The target was a divergent 4Fe-4S mono-cluster domain-containing protein from Deinococcus, possibly represented here by a single domain. Its binding site consisted mostly of loops, with contributions from strand and helix, and mixed aromatic side chains with positively charged ones.

The target sequence was: MAQRDYEGEGITIHWNSDICQHSGICARGLASVFQPKERPWIKIENGTAQEISAVIDQCPSKALAYTLK

The starting design, a 93-residue minibinder, was: SEEEEEREEASVIIYWTVPEAFRETGSVEAAARLAVSYQLKAGLSRRIIRETLRAIRRDALNGGRSPSLRSAFRGISLSTIIRLADIHIELLR

Computed backbone of the complex, before any changes:
């Protein structure tokens, strides 16, 4: 299972590439953090825990999740 | 491993750049060249790009049933997707 964690202030992003549907919702909703032209494609320092959790809640698959601290 | 991380991120980058480039240019040839340039600039290896595009091509040949292909390439015909992949692979030879 290909799961990757990105640690930030007050939040950890959990990403599972195996179930990602590439909807583009996160990149369009919070482009400062989700940058699909870059590596790494998630720049967690560029958003607040509130902004990140709000956009992940709109993701149609469970490929992105989060844990609040 | 670094290679496993590259494969995981390659899917994100490729599924974003290929259909976006086609929607921007309207040309299969121009889109493939533009998308390849983004993928190489991002630091993806030629081998991993080819592997990913071969998988996309196979999916399209089999009717394009995966959620990823339907979502990322919506509005783009299966024959166009196959052409984009073929040109991509040729450019990376």
């Amino acid at each position: 299972m290909a799961q990757r964690d990105y640690e930030g202030e007050g939040i950890t992003i959990h990403w599972n590439s195996d179930i990602c549907q590439h909807s583009g919702i996160c990149a369009r909703g919070l482009a400062s953090v989700f940058q699909p032209k870059e590596r790494p494609w998630i720049k967690i320092e560029n958003g607040t825990a509130q902004e990140i959790s709000a956009v992940i809640d709109q993701c149609p698959s469970k490929a992105l999740a989060y844990t609040l601290k | 491993s670094e290679e496993e991380e590259e494969r995981e991120e390659a899917s994100v980058i490729i599924y974003w750049t290929v259909p976006e480039a086609f929607r921007e240019t309207g040309s299969v040839e121009a889109a493939a060249r533009l998308a390849v340039s983004y993928q190489l600039k991002a630091g993806l290896s030629r081998r991993i790009i080819r592997e990913t595009l071969r998988a996309i091509r196979r999916d399209a040949l089999n009717g394009g049933r995966s959620p990823s292909l339907r979502s990322a390439f919506r509005g783009i015909s299966l024959s166009t997707i196959i052409r984009l992949a073929d040109i991509h692979i040729e450019l990376l030879r």

The binder's first helix lay across the target's R4, W15, H22, P36, R39 and W41. Its second helix and the following loop met the target's K37 and R39, and its fourth helix reached the target's C20 to H22. Every structure and binding outcome described here was computed, and none was measured in an assay. Each trial was compared with the baseline, the best design up to that point.

The first trial, I13Y, replaced a first-helix isoleucine that rested against the target's R39. The substitution was predicted to weaken binding greatly and was discarded. No reliable bound arrangement emerged, which suggested that the space beside the target loop could not accommodate an aromatic ring.

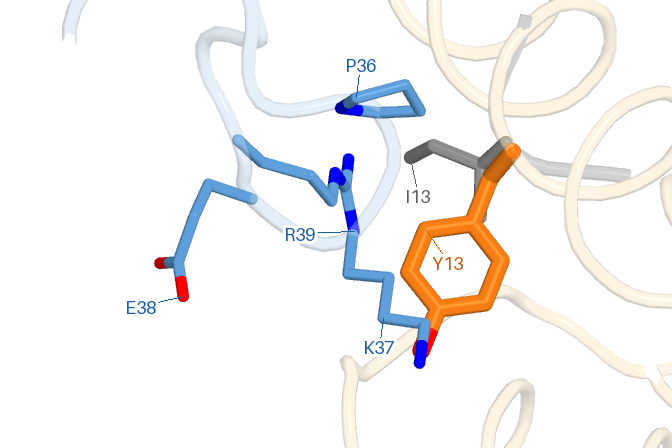
I13Y is shown near the target's P36, K37, E38 and R39, with the old side chain gray, the new one orange and target residues blue. The close-ups each come from a single predicted structure, whose polar contacts are dashed; only those that persist from model to model count as bonds in the text.

E4L changed a first-helix glutamate that had no persistent contact with the target. The prediction placed it about level with the baseline, and it was not kept. The leucine also stayed clear of the target, which probably explained the indifference.

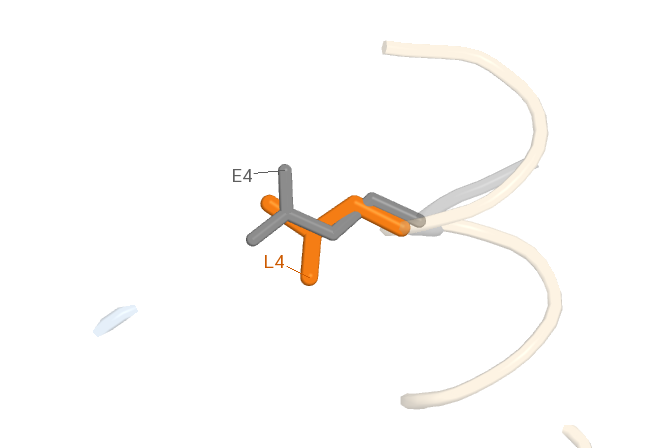
E4L is shown, with no target residue near enough to draw.

E5R and S11E came together in the first helix, where E5 formed a salt bridge with the target's R4 and S11 grazed its H22. The variant was predicted to bind more tightly and became the baseline. The binder's R5 still lay against the target's R4, now pairing like charges, while E11 remained marginal and the binder's S68 gained contact with the target's Q21. Arginines can stack despite their charge, but the contacts did not readily explain the gain.

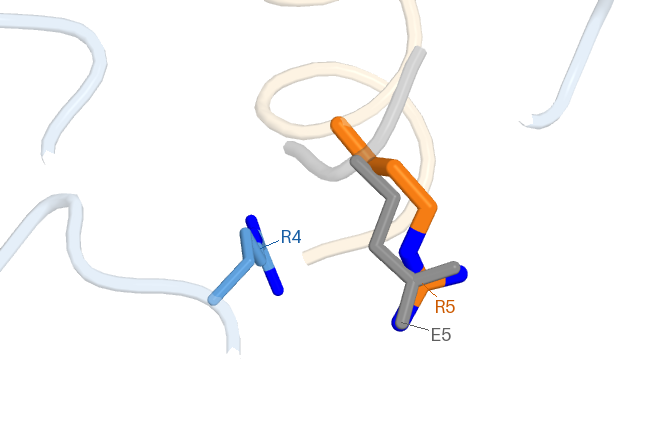
E5R is shown beside the target's R4.

S79E altered a fifth-helix serine away from the interface. Its affinity was estimated to be close to that of the baseline, which remained in place. The glutamate likewise found no lasting partner on the target.

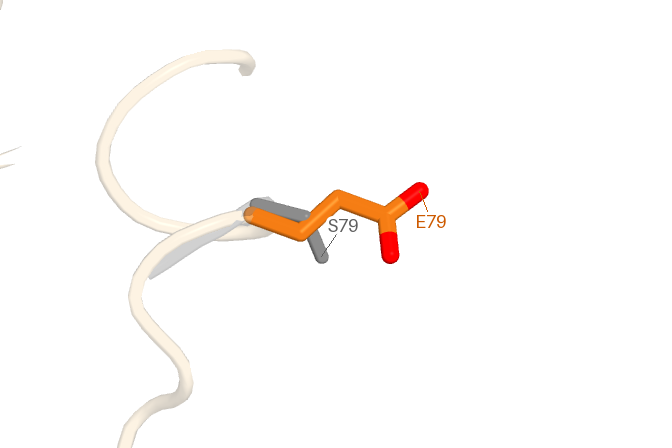
S79E is shown without target residues, none being within range.

The next trial combined Y38E and K41G, in the second helix, with S79E. Of the original residues, only Y38 made steady contact, leaning on the target's K37. Once these were introduced, the modelled interaction strengthened, and all three were carried forward. The binder's E38 kept that contact and added a salt bridge to the lysine, although its S68 lost a hydrogen bond to the target's H22. Since S79E alone had been neutral, the new charge pair was a plausible cause, but it was never separated from K41G.

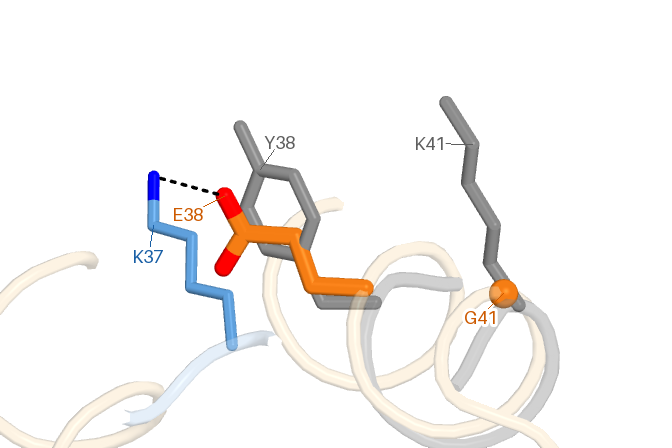
Y38E and K41G are shown with the target's K37.

R5W, V12I and P67I followed. The binder's R5 touched the target's R4, V12 nestled among its W15, P36 and W41, and P67, in the fourth helix, met its Q21. The set fell far short of the baseline in predicted binding and was dropped. Each new side chain kept the same partners, and the binder's S68 regained its bond to the target's H22, so the contacts left the loss unexplained. Crowding by the larger residues was one possibility.

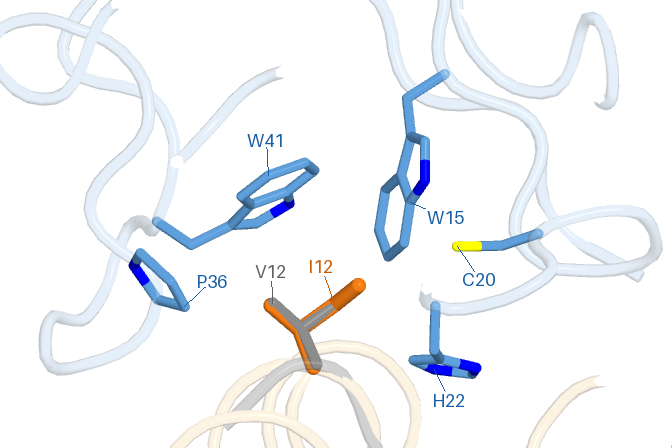
V12I is shown among the target's W15, C20, H22, P36 and W41.

R5E, V12S and W16F revisited positions 5 and 12 and also changed the first-helix tryptophan that spanned the target's G24, A27, R28, P36 and K37. Together they were predicted to weaken binding severely and were not retained. The complex could not be modelled with confidence. Shrinking two hydrophobic side chains and making one polar may have removed too much buried surface, though the charge reversal could have contributed.

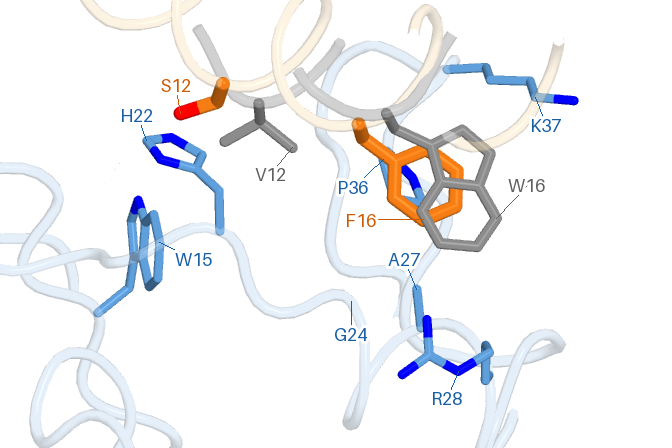
W16F and V12S are shown with the target's W15, H22, G24, A27, R28, P36 and K37.

E4W, A42E and A72Y changed three binder residues with only glancing contacts: E4 with the target's R4, A42 with its K37 and R39, and A72 with its Q21 and H22. The calculation put this variant far below the baseline, and it was set aside. It yielded no dependable binding geometry. The alanines may have occupied gaps too narrow for larger groups, but no single substitution could be blamed.

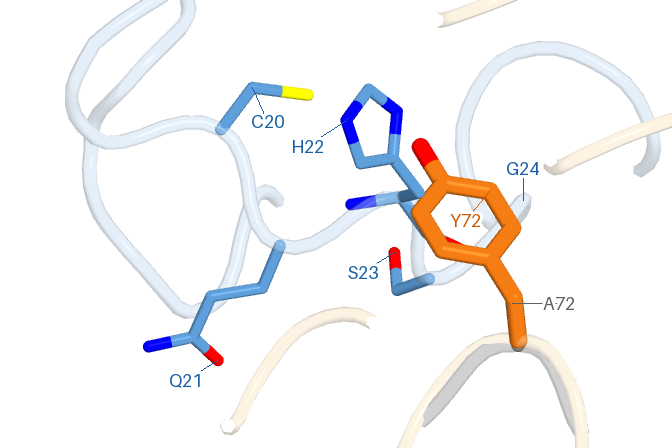
A72Y, laid onto the earlier design's pose, is shown near the target's C20, Q21, H22, S23 and G24.

L44I changed a loop leucine lying against the target's R39. Predicted binding was on par with the baseline, which was left unchanged. The isoleucine preserved the contact, while the binder's I13 reached the target's K37 and its S68 bonded to the target's H22. Either isomer seemed able to cover the arginine's aliphatic stem.

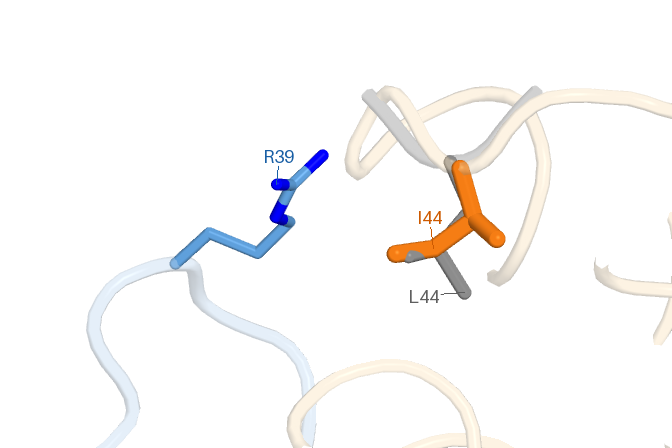
L44I is shown beside the target's R39.

E6D, E8R and I13P all fell in the first helix. E6 and I13 touched the target's R39, while E8 paired with its R4 and lay against its W15 and S17. Estimated affinity was lower than the baseline's, and the set was rejected. The binder's D6 and E9 now formed salt bridges with the target's R4, R8 paired with its D18, and P13 only brushed its P36 and K37. The target's R39 lost both its salt bridge to the binder's E9 and its hydrogen bond to the G43 backbone. Proline may have distorted the helix, and the new charge pairs apparently did not compensate.

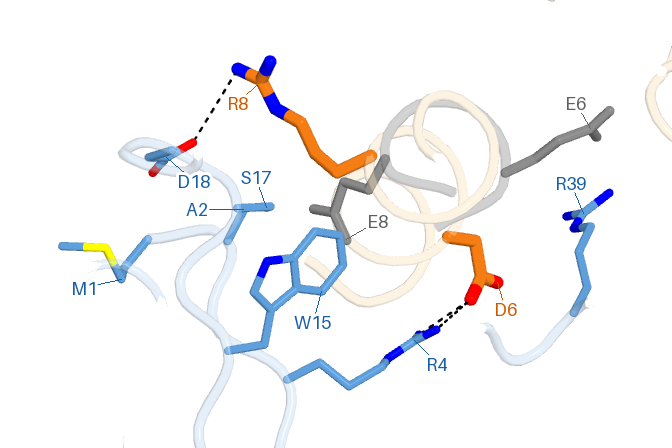
E8R and E6D are shown with the target's M1, A2, R4, W15, S17, D18 and R39.

E2R and E4L altered the start of the first helix, where E2 had no stable contact and E4 skimmed the target's R4. With both in place, the modelled interaction grew stronger, and they entered the baseline. Neither acquired a new partner, although the binder's distant S71 settled against the target's Q21. E4L had been neutral in an earlier background, which hinted at a role for E2R, but the contacts offered no direct explanation.

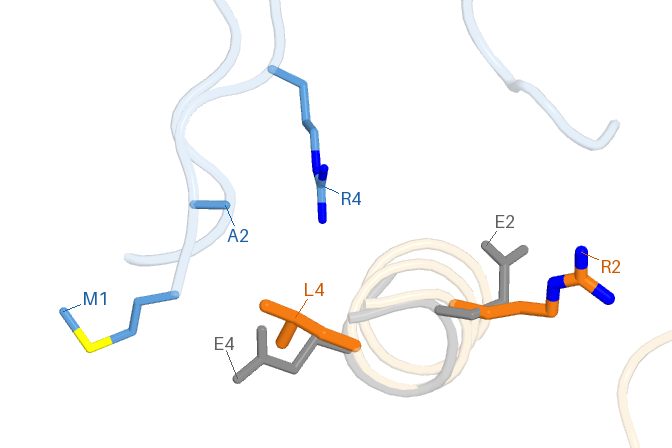
E4L and E2R are shown near the target's M1, A2 and R4.

E11R, S71V and H88Q came next. The binder's E11 lay at the fringe of the target's H22, S71 in the fourth helix touched Q21 and hydrogen-bonded to that target residue's backbone, and H88 was off the interface. The set outperformed the baseline in predicted binding and replaced it. V71 gave up the hydrogen bond but covered the target's Q21 and S23, while R11 stayed peripheral and Q88 remote. The binder's A42 backbone also gained a hydrogen bond to the target's R39. Broader packing by valine may have helped, though it was not tested alone.

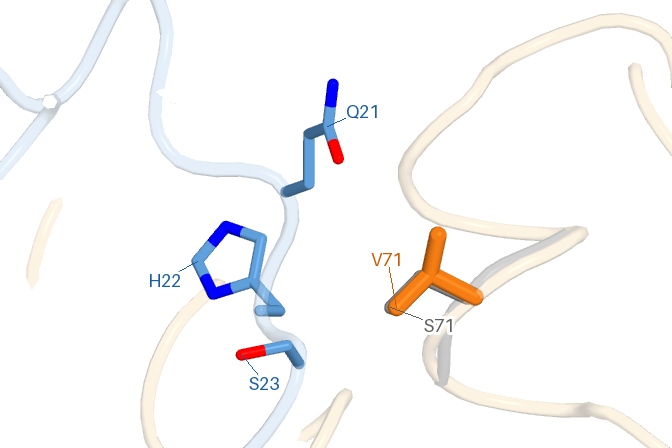
S71V is shown against the target's Q21, H22 and S23.

V12F, Y15H and R23V changed three first-helix residues: the valine among the target's W15, P36 and W41, a tyrosine against its H22, and an arginine outside the interface. They were predicted to reduce binding sharply and were abandoned. No convincing complex was obtained. Phenylalanine may have overfilled the valine's pocket, or histidine may have covered the target less well than tyrosine.

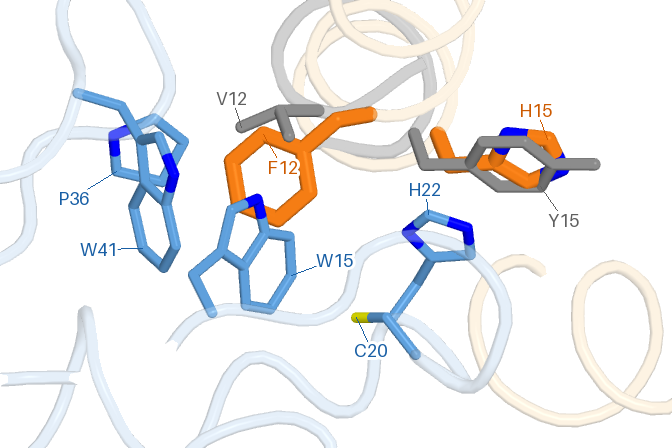
V12F and Y15H are shown with the target's W15, C20, H22, P36 and W41.

E6L and A72M replaced binder residues in slight contact with the target, E6 at its R39 and A72 at its Q21 and H22. The prediction ranked the pair far beneath the baseline, which stood. The binder's placement became uncertain. This second setback involving a larger residue at position 72 suggested limited room there, although losing an acid near the target's R39 could also have mattered.

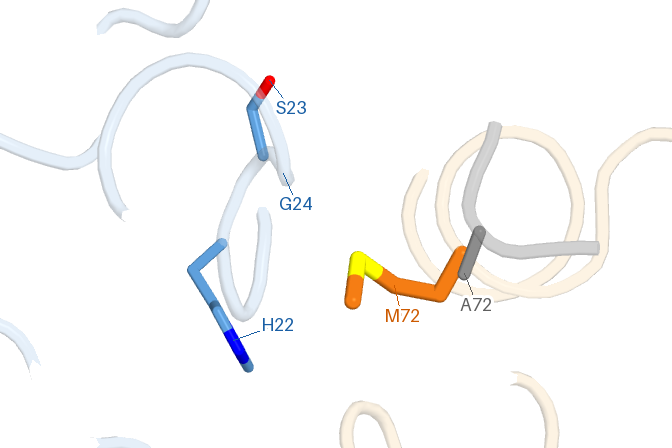
A72M is shown near the target's H22, S23 and G24.

R5E and W16F were then tried as a pair, changing the arginine beside the target's R4 and the tryptophan stretched between its G24 and K37. The variant was expected to bind much more loosely and was not adopted. E5 touched the target's R4 without restoring the original salt bridge, and F16 kept the target's A27, P36 and K37 but lost G24 and R28. Among other shifts, the binder's E20 paired with the target's K37 and the A42 backbone lost its bond to the target's R39. The smaller ring's reduced reach was a likely factor, but R5E also undid part of an earlier gain.

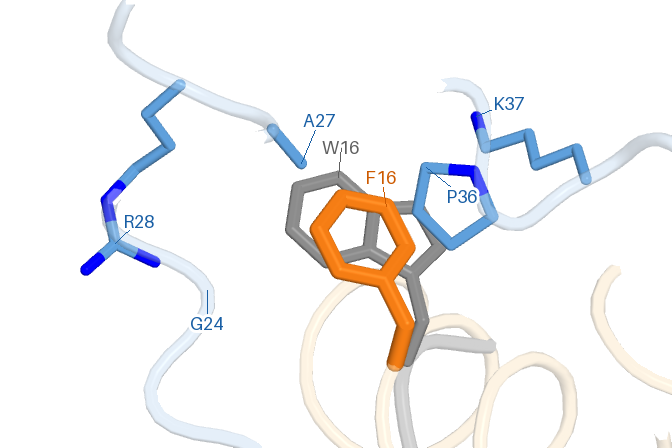
W16F is shown with the target's G24, A27, R28, P36 and K37.

A42S changed the second-helix alanine whose backbone hydrogen-bonded to the target's R39. Its affinity was estimated to be higher than the baseline's, and it was kept. The backbone bond persisted, and the binder's E6 gained a salt bridge to the same arginine, while its I13 and W16 lost contact with the target's R39 and K37, respectively. The small polar residue may have let the arginine settle nearer the binder's acids.

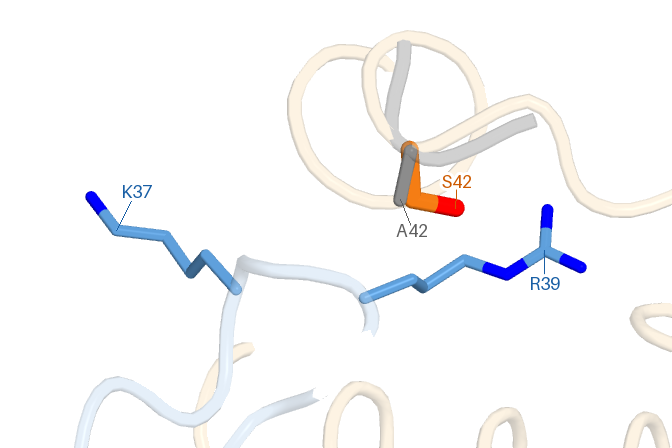
A42S is shown beside the target's K37 and R39.

The best design overall carried E2R, E4L, E5R, S11R, Y38E, K41G, A42S, S71V, S79E and H88Q. Its interface was modelled with confidence, and its predicted binding far exceeded that of the start.

Its sequence was: SRELREREEARVIIYWTVPEAFRETGSVEAAARLAVSEQLGSGLSRRIIRETLRAIRRDALNGGRSPSLRVAFRGISLETIIRLADIQIELLR

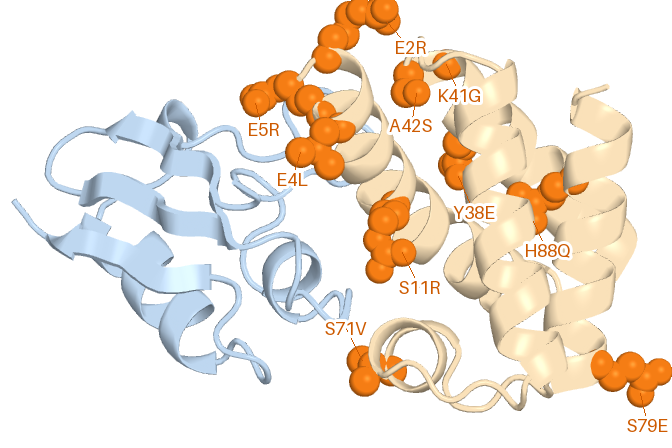
The final complex is shown with the target pale blue, the binder pale orange and side chains that differ from the start as orange spheres.

The predictions favored a hydrophobic center on the binder's first helix: valine at 12 against the target's W15, P36 and W41, isoleucine at 13, tyrosine at 15 against its H22, and tryptophan at 16 reaching its G24, A27, R28 and P36. Around this center they favored acids facing the target's basic residues, with binder E6 and E9 at R39, E8 at R4 and E38 at K37. Binder position 5 was an exception, since arginine there accompanied a gain despite the neighboring positive charge. The target's R39 was further held by the backbone of binder positions 42 and 43, with serine preferred at 42 and either leucine or isoleucine accepted at 44. Compact residues at binder positions 68, 71 and 72 suited the target's C20 to S23 loop.

The clearest change to avoid was tyrosine at binder position 13. Proline there, replacement of V12, a smaller ring at 16 and bulk at 72 were also disfavored in the predictions, though only in combination with other substitutions.